# A minibinder for an ATP-binding protein from Gammaproteobacteria

The binder covers a strand near the N-terminus of this gammaproteobacterial ATP-binding protein, along with the largely hydrophobic face of the helix beside it. The strand offers backbone hydrogen bonds, and the helix offers a surface for side chains to pack against. All structures here are predicted, and every verdict on binding comes from computed assessment of their interfaces rather than from measurement.

Target sequence: MSQVLKLEIDSQLSNTTLVAMAVRGVCAMTTLSPVEINRLELCLVEIVNNAIEHAYENEAGHPVEVCINLDKTMMNISVSDWGQSIPDDVMQNKTEMVVDPEHPEAWLCSGRGLHIVNKLMDQVTYESNQDKNSFIMKKELRH

Starting binder sequence: DREFLLRMILEFDGKTMFELTMDKDGDSVIVEVEDEDGNEYEVRRPDDEEDIRNFFEALFDRARRALQ

The predicted pose of the binder on its target:
Amino acid sequence: MSQVLKLEIDSQLSNTTLVAMAVRGVCAMTTLSPVEINRLELCLVEIVNNAIEHAYENEAGHPVEVCINLDKTMMNISVSDWGQSIPDDVMQNKTEMVVDPEHPEAWLCSGRGLHIVNKLMDQVTYESNQDKNSFIMKKELRH
Amino acid sequence: DREFLLRMILEFDGKTMFELTMDKDGDSVIVEVEDEDGNEYEVRRPDDEEDIRNFFEALFDRARRALQ
């Protein structure tokens, strides 16, 4: 059995809660624990907010696409935008950042959400071309 | 230029279980449900976040039950 959720929102921060609600609906059919589902929801909200805030500079009217592919063994998630890409040097620095556990609220705009995603997911990739930017995340589901 | 705030499609094994669209003003929700007749329903968007959450949960629950 495979499941595909395809979701597109307008680039407004108020729409991010709709993504969270849809993600929870899909995850209810998985072997993920409640803690894992909450973390996934937080990570996806952070990535979507980053696209709205960074790629589109909070300009409404632009698409953010979320695609979730599930089967019995794997979860594949992509979050895509068509705005300003993250420069390679910034991406390299963010992957080596040390998260300050005393100030978790600083994660939203600094890219520290990528650290949480990297701990939750087995693989995280950022792909950028002239037209499209995508975060691609993969997780092996427990047997 | 965009006609909707949200578009969402759920598929099981390549079969569309539902498609949901919230229009650009957010006042209405159009739901197309995969059944024998391919029905399409337009409803007024629930006004608060808790009612929207319950609406989504019911929609996903319906899709899961159709598998069984």

The binder's first strand runs antiparallel to the target's, with binder residues 5, 7, 9, 11 and 13 pairing with target Asp10, Glu8, Lys6, Val4 and Ser2. The binder's helix lies over the target's helix from Met21 to Met29. Mutations always refer to the binder, and each design is compared with the parent sequence, meaning the best one so far.

## The binder's helix and first strand

Against the target, the E57R design is predicted to perform on par with the parent sequence. Neither glutamate nor arginine at this helix position keeps a steady contact with the target, which probably explains why a charge reversal passes unnoticed. The mutation is not kept.

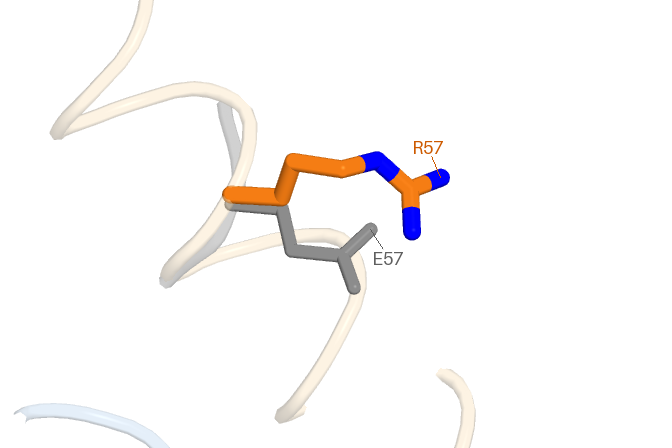
E57R, with no target residue near enough to draw; close-ups show the old side chain in gray, the new one in orange and target residues in blue. In every panel, a dashed line is a polar contact in that particular model; the discussion ignores those that don't recur across predictions.

L5K with L6H appears to impair predicted binding. Binder Leu5 makes a backbone hydrogen bond with target Asp10, which Lys5 does not hold. Binder Leu6 packs against target Leu7, Ile9 and Leu18, while His6 leaves Leu7, reaches Asn15 and Asp10, and hydrogen bonds to the Asp10 backbone. Weaker strand pairing or a polar ring among hydrophobic residues could be responsible, but this design cannot separate them. Both mutations are dropped.

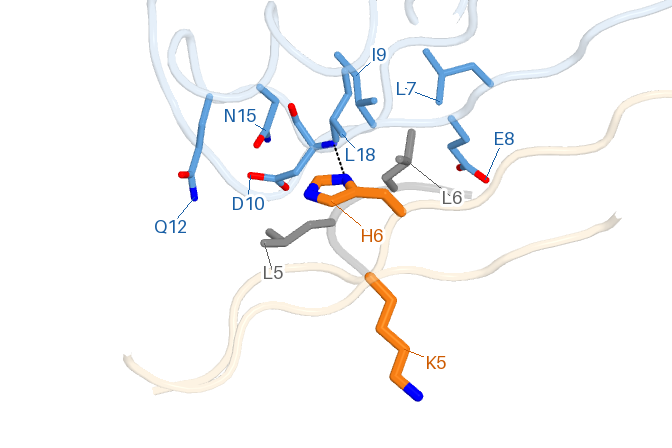
L5K and L6H beside target Leu7, Ile9, Asp10, Asn15 and Leu18.

Carrying L10D, the binder is expected to attach far less firmly. Binder Leu10 rests against target Leu5, and with aspartate there, the prediction finds no reliable placement for the binder. Burying a carboxylate against a leucine is costly, and aspartate is also a poor strand former, so packing and pairing may both suffer.

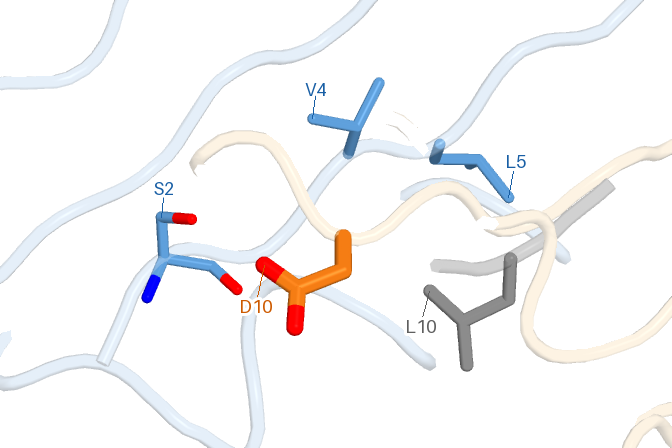
L10D laid onto the parent's pose, near target Ser2, Val4 and Leu5.

The L6W design fares worse than the parent sequence in the prediction. Binder Trp6 still meets target Ile9 and Leu18 but misses Leu7. As in the histidine design, binder Phe56 picks up target Leu18 and binder Glu49 leaves target Met21; this time binder Arg53 leaves Met21 too. The bulky ring may shift how the binder's helix sits, so Leu6 stays.

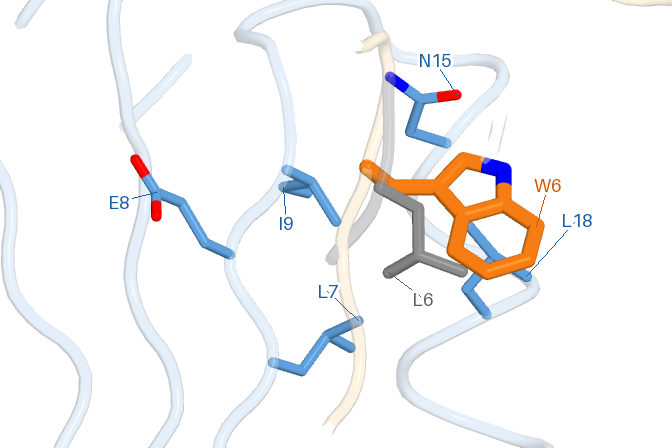
L6W among target Leu7, Glu8, Ile9, Asn15 and Leu18.

## The face of the target's helix

F56A with F60L appears to impair modelled binding severely. In the parent sequence, binder Phe56 covers target Met21 and Ala22, and binder Phe60 spans target Leu5, Ala22, Gly25 and Val26. The mutant cannot be placed with confidence. Alanine and glycine leave room on a helix surface for large rings to lie close, and the smaller replacements probably leave that space unfilled.

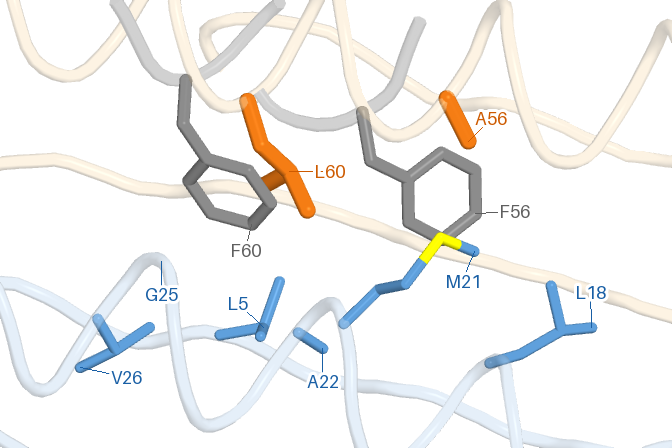
F56A and F60L facing target Leu5, Met21, Ala22, Gly25 and Val26.

With F56Y and F60I, the binder is predicted to hold the target much less firmly. Again, no dependable arrangement of the complex emerges. Tyrosine keeps the ring but brings a hydroxyl toward target Met21 and Ala22, while isoleucine stays hydrophobic but lacks phenylalanine's flat shape and reach. Both designs change the two positions together, so neither reveals which matters more. The phenylalanines remain.

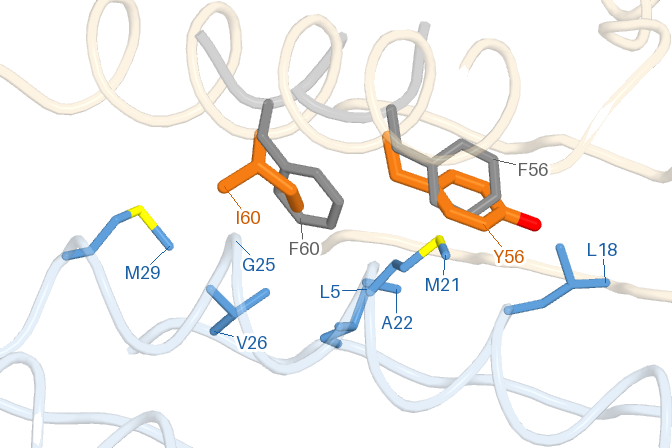
F56Y and F60I facing target Leu5, Met21, Ala22, Gly25, Val26 and Met29.

## The binder's strands and adjoining loops

Against the target, the K24F design is predicted to outperform the parent sequence. Binder Lys24, on the second strand, has no lasting contact with the target, and Phe24 only grazes target Asn15. So light a touch hardly explains the gain, though the ring may extend the binder's hydrophobic face or steady its fold. K24F joins the parent sequence.

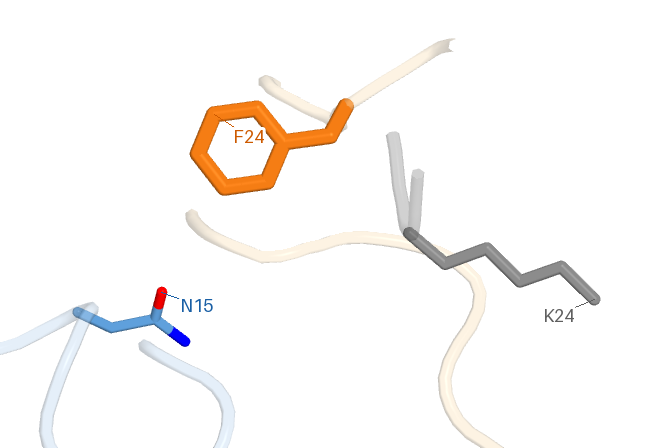
K24F near target Asn15, with the previous binder laid onto the new pose.

L5A with I9L appears to improve predicted binding. Binder Leu5, which in the current parent also packs against target Asn15, loses that contact as alanine but keeps its backbone bond to target Asp10. Binder Leu9 pairs with target Lys6 just as Ile9 does. Between them, binder Arg7 gains a salt bridge to target Glu8. The strand may settle more comfortably, although neither mutation can be credited alone. Both are carried forward.

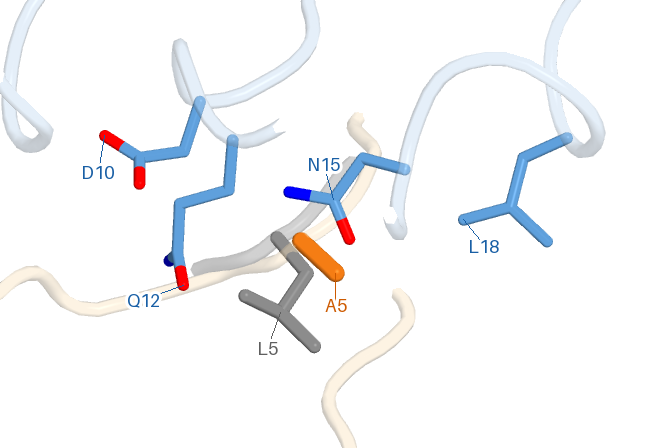
L5A near target Asp10, Gln12, Asn15 and Leu18.

Carrying R7K and D13Q, the binder is expected to attach much more weakly. Binder Lys7 keeps the backbone pairing with target Glu8 but loses arginine's salt bridge. Binder Gln13 still packs on target Met1 and pairs with Ser2, yet lacks the additional hydrogen bond that Asp13 makes to the Ser2 backbone. New contacts from binder Glu49 to target Thr17 and binder Phe60 to target Met29 do not compensate. Either polar loss could contribute, and the pair is discarded.

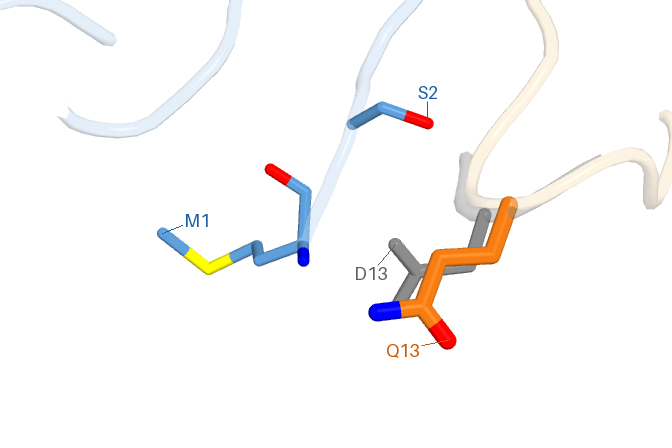
D13Q beside target Met1 and Ser2.

The L6M design is computed to perform about as well as the parent sequence. Binder Met6 keeps target Ile9 and Leu18 and loses Leu7, as tryptophan does. Losing Leu7 is therefore unlikely to explain the earlier setbacks by itself. A flexible, nonpolar chain near leucine's size seems to fit where the rings do not. With nothing gained, Leu6 stays.

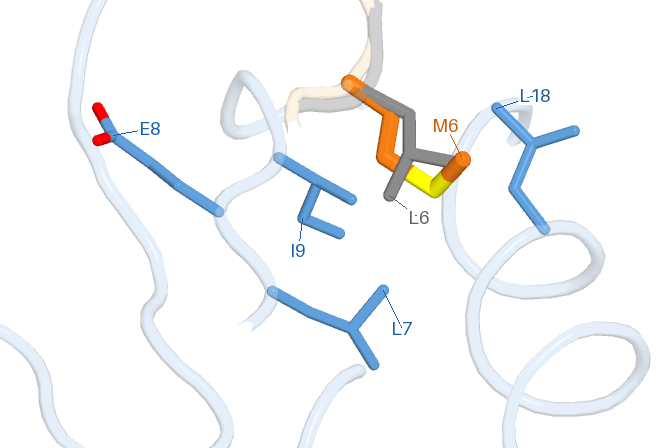
L6M among target Leu7, Glu8, Ile9 and Leu18.

D13V appears to damage predicted binding badly, and the binder no longer has a well-defined position on the target. Valine cannot reproduce the side-chain hydrogen bond from binder Asp13 to the backbone of target Ser2, and its branched shape may suit this loop poorly. Since the glutamine design also lacks that bond, the short carboxylate plausibly secures this end of the strand pairing.

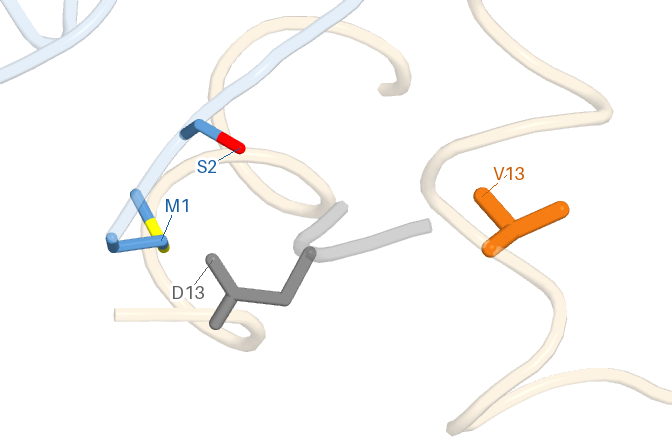
D13V laid onto the parent's pose, beside target Met1 and Ser2.

With L6M and R53Q, the binder is expected to attach about as firmly as before. Binder Met6 again contacts target Ile9 and Leu18. On the helix, binder Gln53 packs against target Met21 as Arg53 does, suggesting that this contact needs the side chain's carbon stem more than its charge. The parent sequence is unchanged.

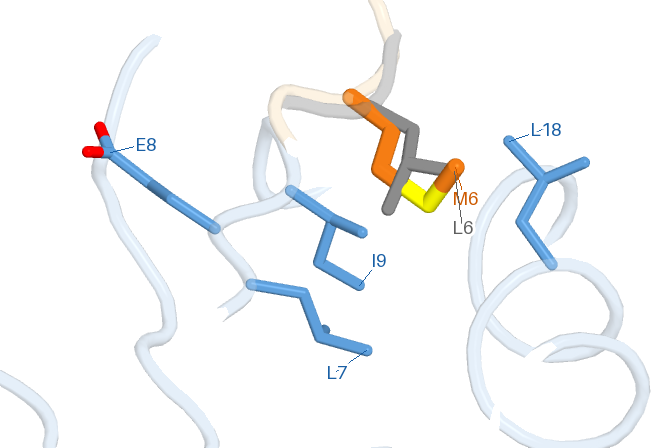
L6M with target Leu7, Glu8, Ile9 and Leu18.

The R2N and M8Q design falls far below the parent sequence in the prediction and yields no trustworthy complex. In the parent, binder Arg2 lies against target Asp10 and Gly61 and forms a salt bridge with Asp10, while binder Met8 packs on target Leu5, Leu7 and Ala22. Asparagine removes the charge, and glutamine puts a polar amide in a hydrophobic cluster. The latter looks especially costly, but neither change is tested alone.

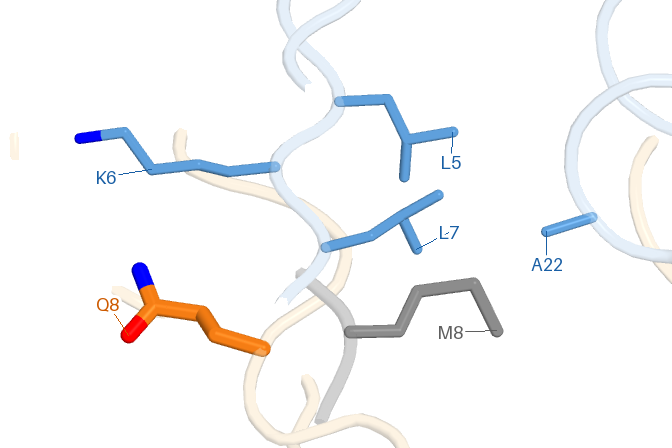
M8Q near target Leu5, Lys6, Leu7 and Ala22.

L9V appears to leave predicted binding unchanged and is not kept. Binder Val9 preserves the backbone bond to target Lys6, which does not call for a particular side chain. The salt bridge from binder Arg7 to target Glu8 disappears without evident cost. That bridge is thus a doubtful explanation for the gain from L5A with I9L, and suspicion in the R7K and D13Q design shifts toward position 13.

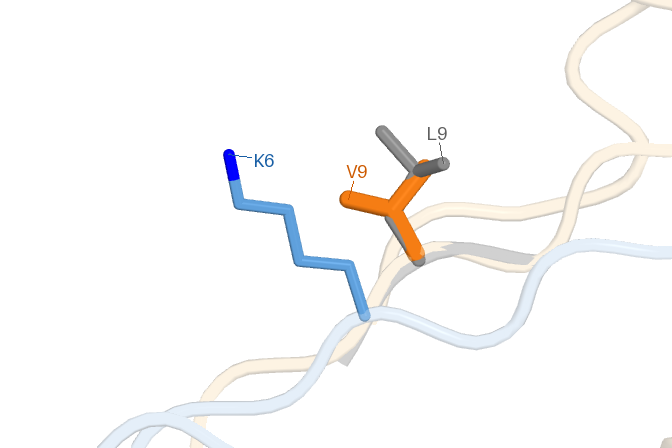
L9V opposite target Lys6.

## The binder's helix around target Met21

Carrying R53Q and D61E, the binder is predicted to attach with about equal firmness. Binder Gln53 keeps arginine's contact with target Met21 and also packs against and hydrogen bonds to target Arg24. Binder position 61 makes no steady target contact as either aspartate or glutamate. The added bond may be too exposed to water to help, and neither mutation is adopted.

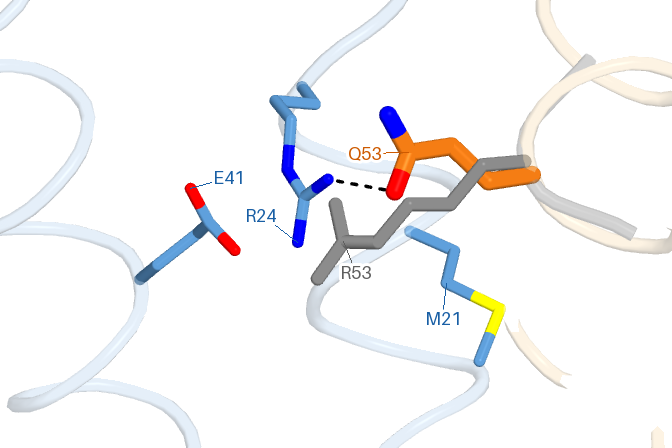
R53Q near target Met21, Arg24 and Glu41.

Against the target, R53Q alone is modelled as performing on par with the parent sequence. Binder Gln53 touches target Met21 and Arg24, this time without the hydrogen bond. Removing a positive charge near a target arginine might seem useful, but it brings no clear advantage, and Arg53 stays.

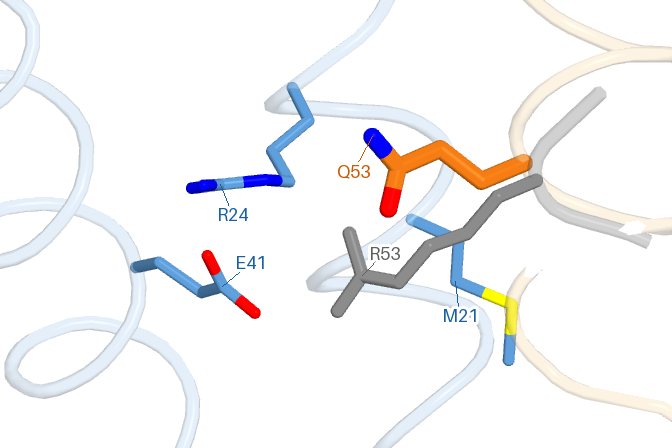
R53Q with target Met21, Arg24 and Glu41.

R53Q with A63G appears to impair predicted binding. Binder Gln53 again meets target Met21 and Arg24, and binder position 63 has no regular contact with the target before or after. Because R53Q alone is neutral, A63G is the likely cause. Glycine tends to destabilize helices and may loosen the binder's core, consistent with binder Met8 losing its contact with target Ala22. The pair is dropped.

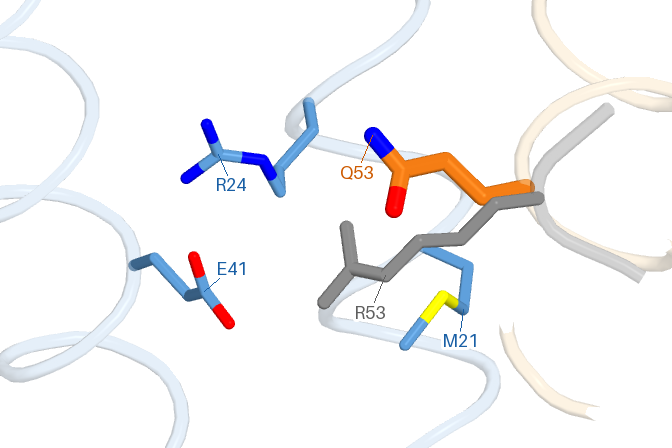
R53Q beside target Met21, Arg24 and Glu41.

## What this target wants from a binder

The best design overall carries L5A, I9L and K24F and is predicted to bind better than the starting sequence. In its confidently modelled interface, binder Phe24 packs against target Leu18.

Final binder sequence: DREFALRMLLEFDGKTMFELTMDFDGDSVIVEVEDEDGNEYEVRRPDDEEDIRNFFEALFDRARRALQ

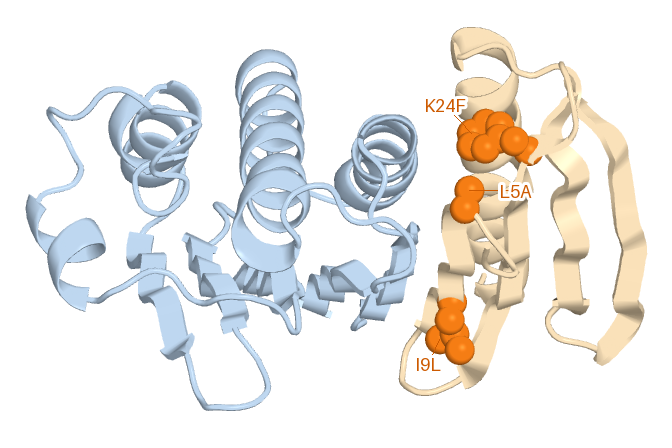
The whole final complex, with the target in pale blue, the binder in pale orange and the side chains that differ from the start as orange spheres.

The predictions favor a binder strand that pairs with the target from Ser2 to Asp10, ending in an aspartate at binder position 13 that bonds to the Ser2 backbone. They favor nonpolar side chains along that strand: leucine or methionine at 6 for target Ile9 and Leu18, methionine at 8 for target Leu5, Leu7 and Ala22, and leucine at 10 for target Leu5. The support for Met8, and for binder Arg2 beside target Asp10, comes from changing both together.

Over the target's helix, the predictions favor the pair of phenylalanines at binder positions 56 and 60, with another at 24 near target Leu18. Alanine at 5 with leucine or valine at 9 also does well. Binder positions 53, 57 and 61 tolerate the polar swaps tried.

The changes to avoid, by these predictions, are charged or polar groups in the hydrophobic cluster, rings at binder position 6, replacing Asp13 or the Phe56 and Phe60 pair, and glycine at 63, where the binder's own helix seems to need support.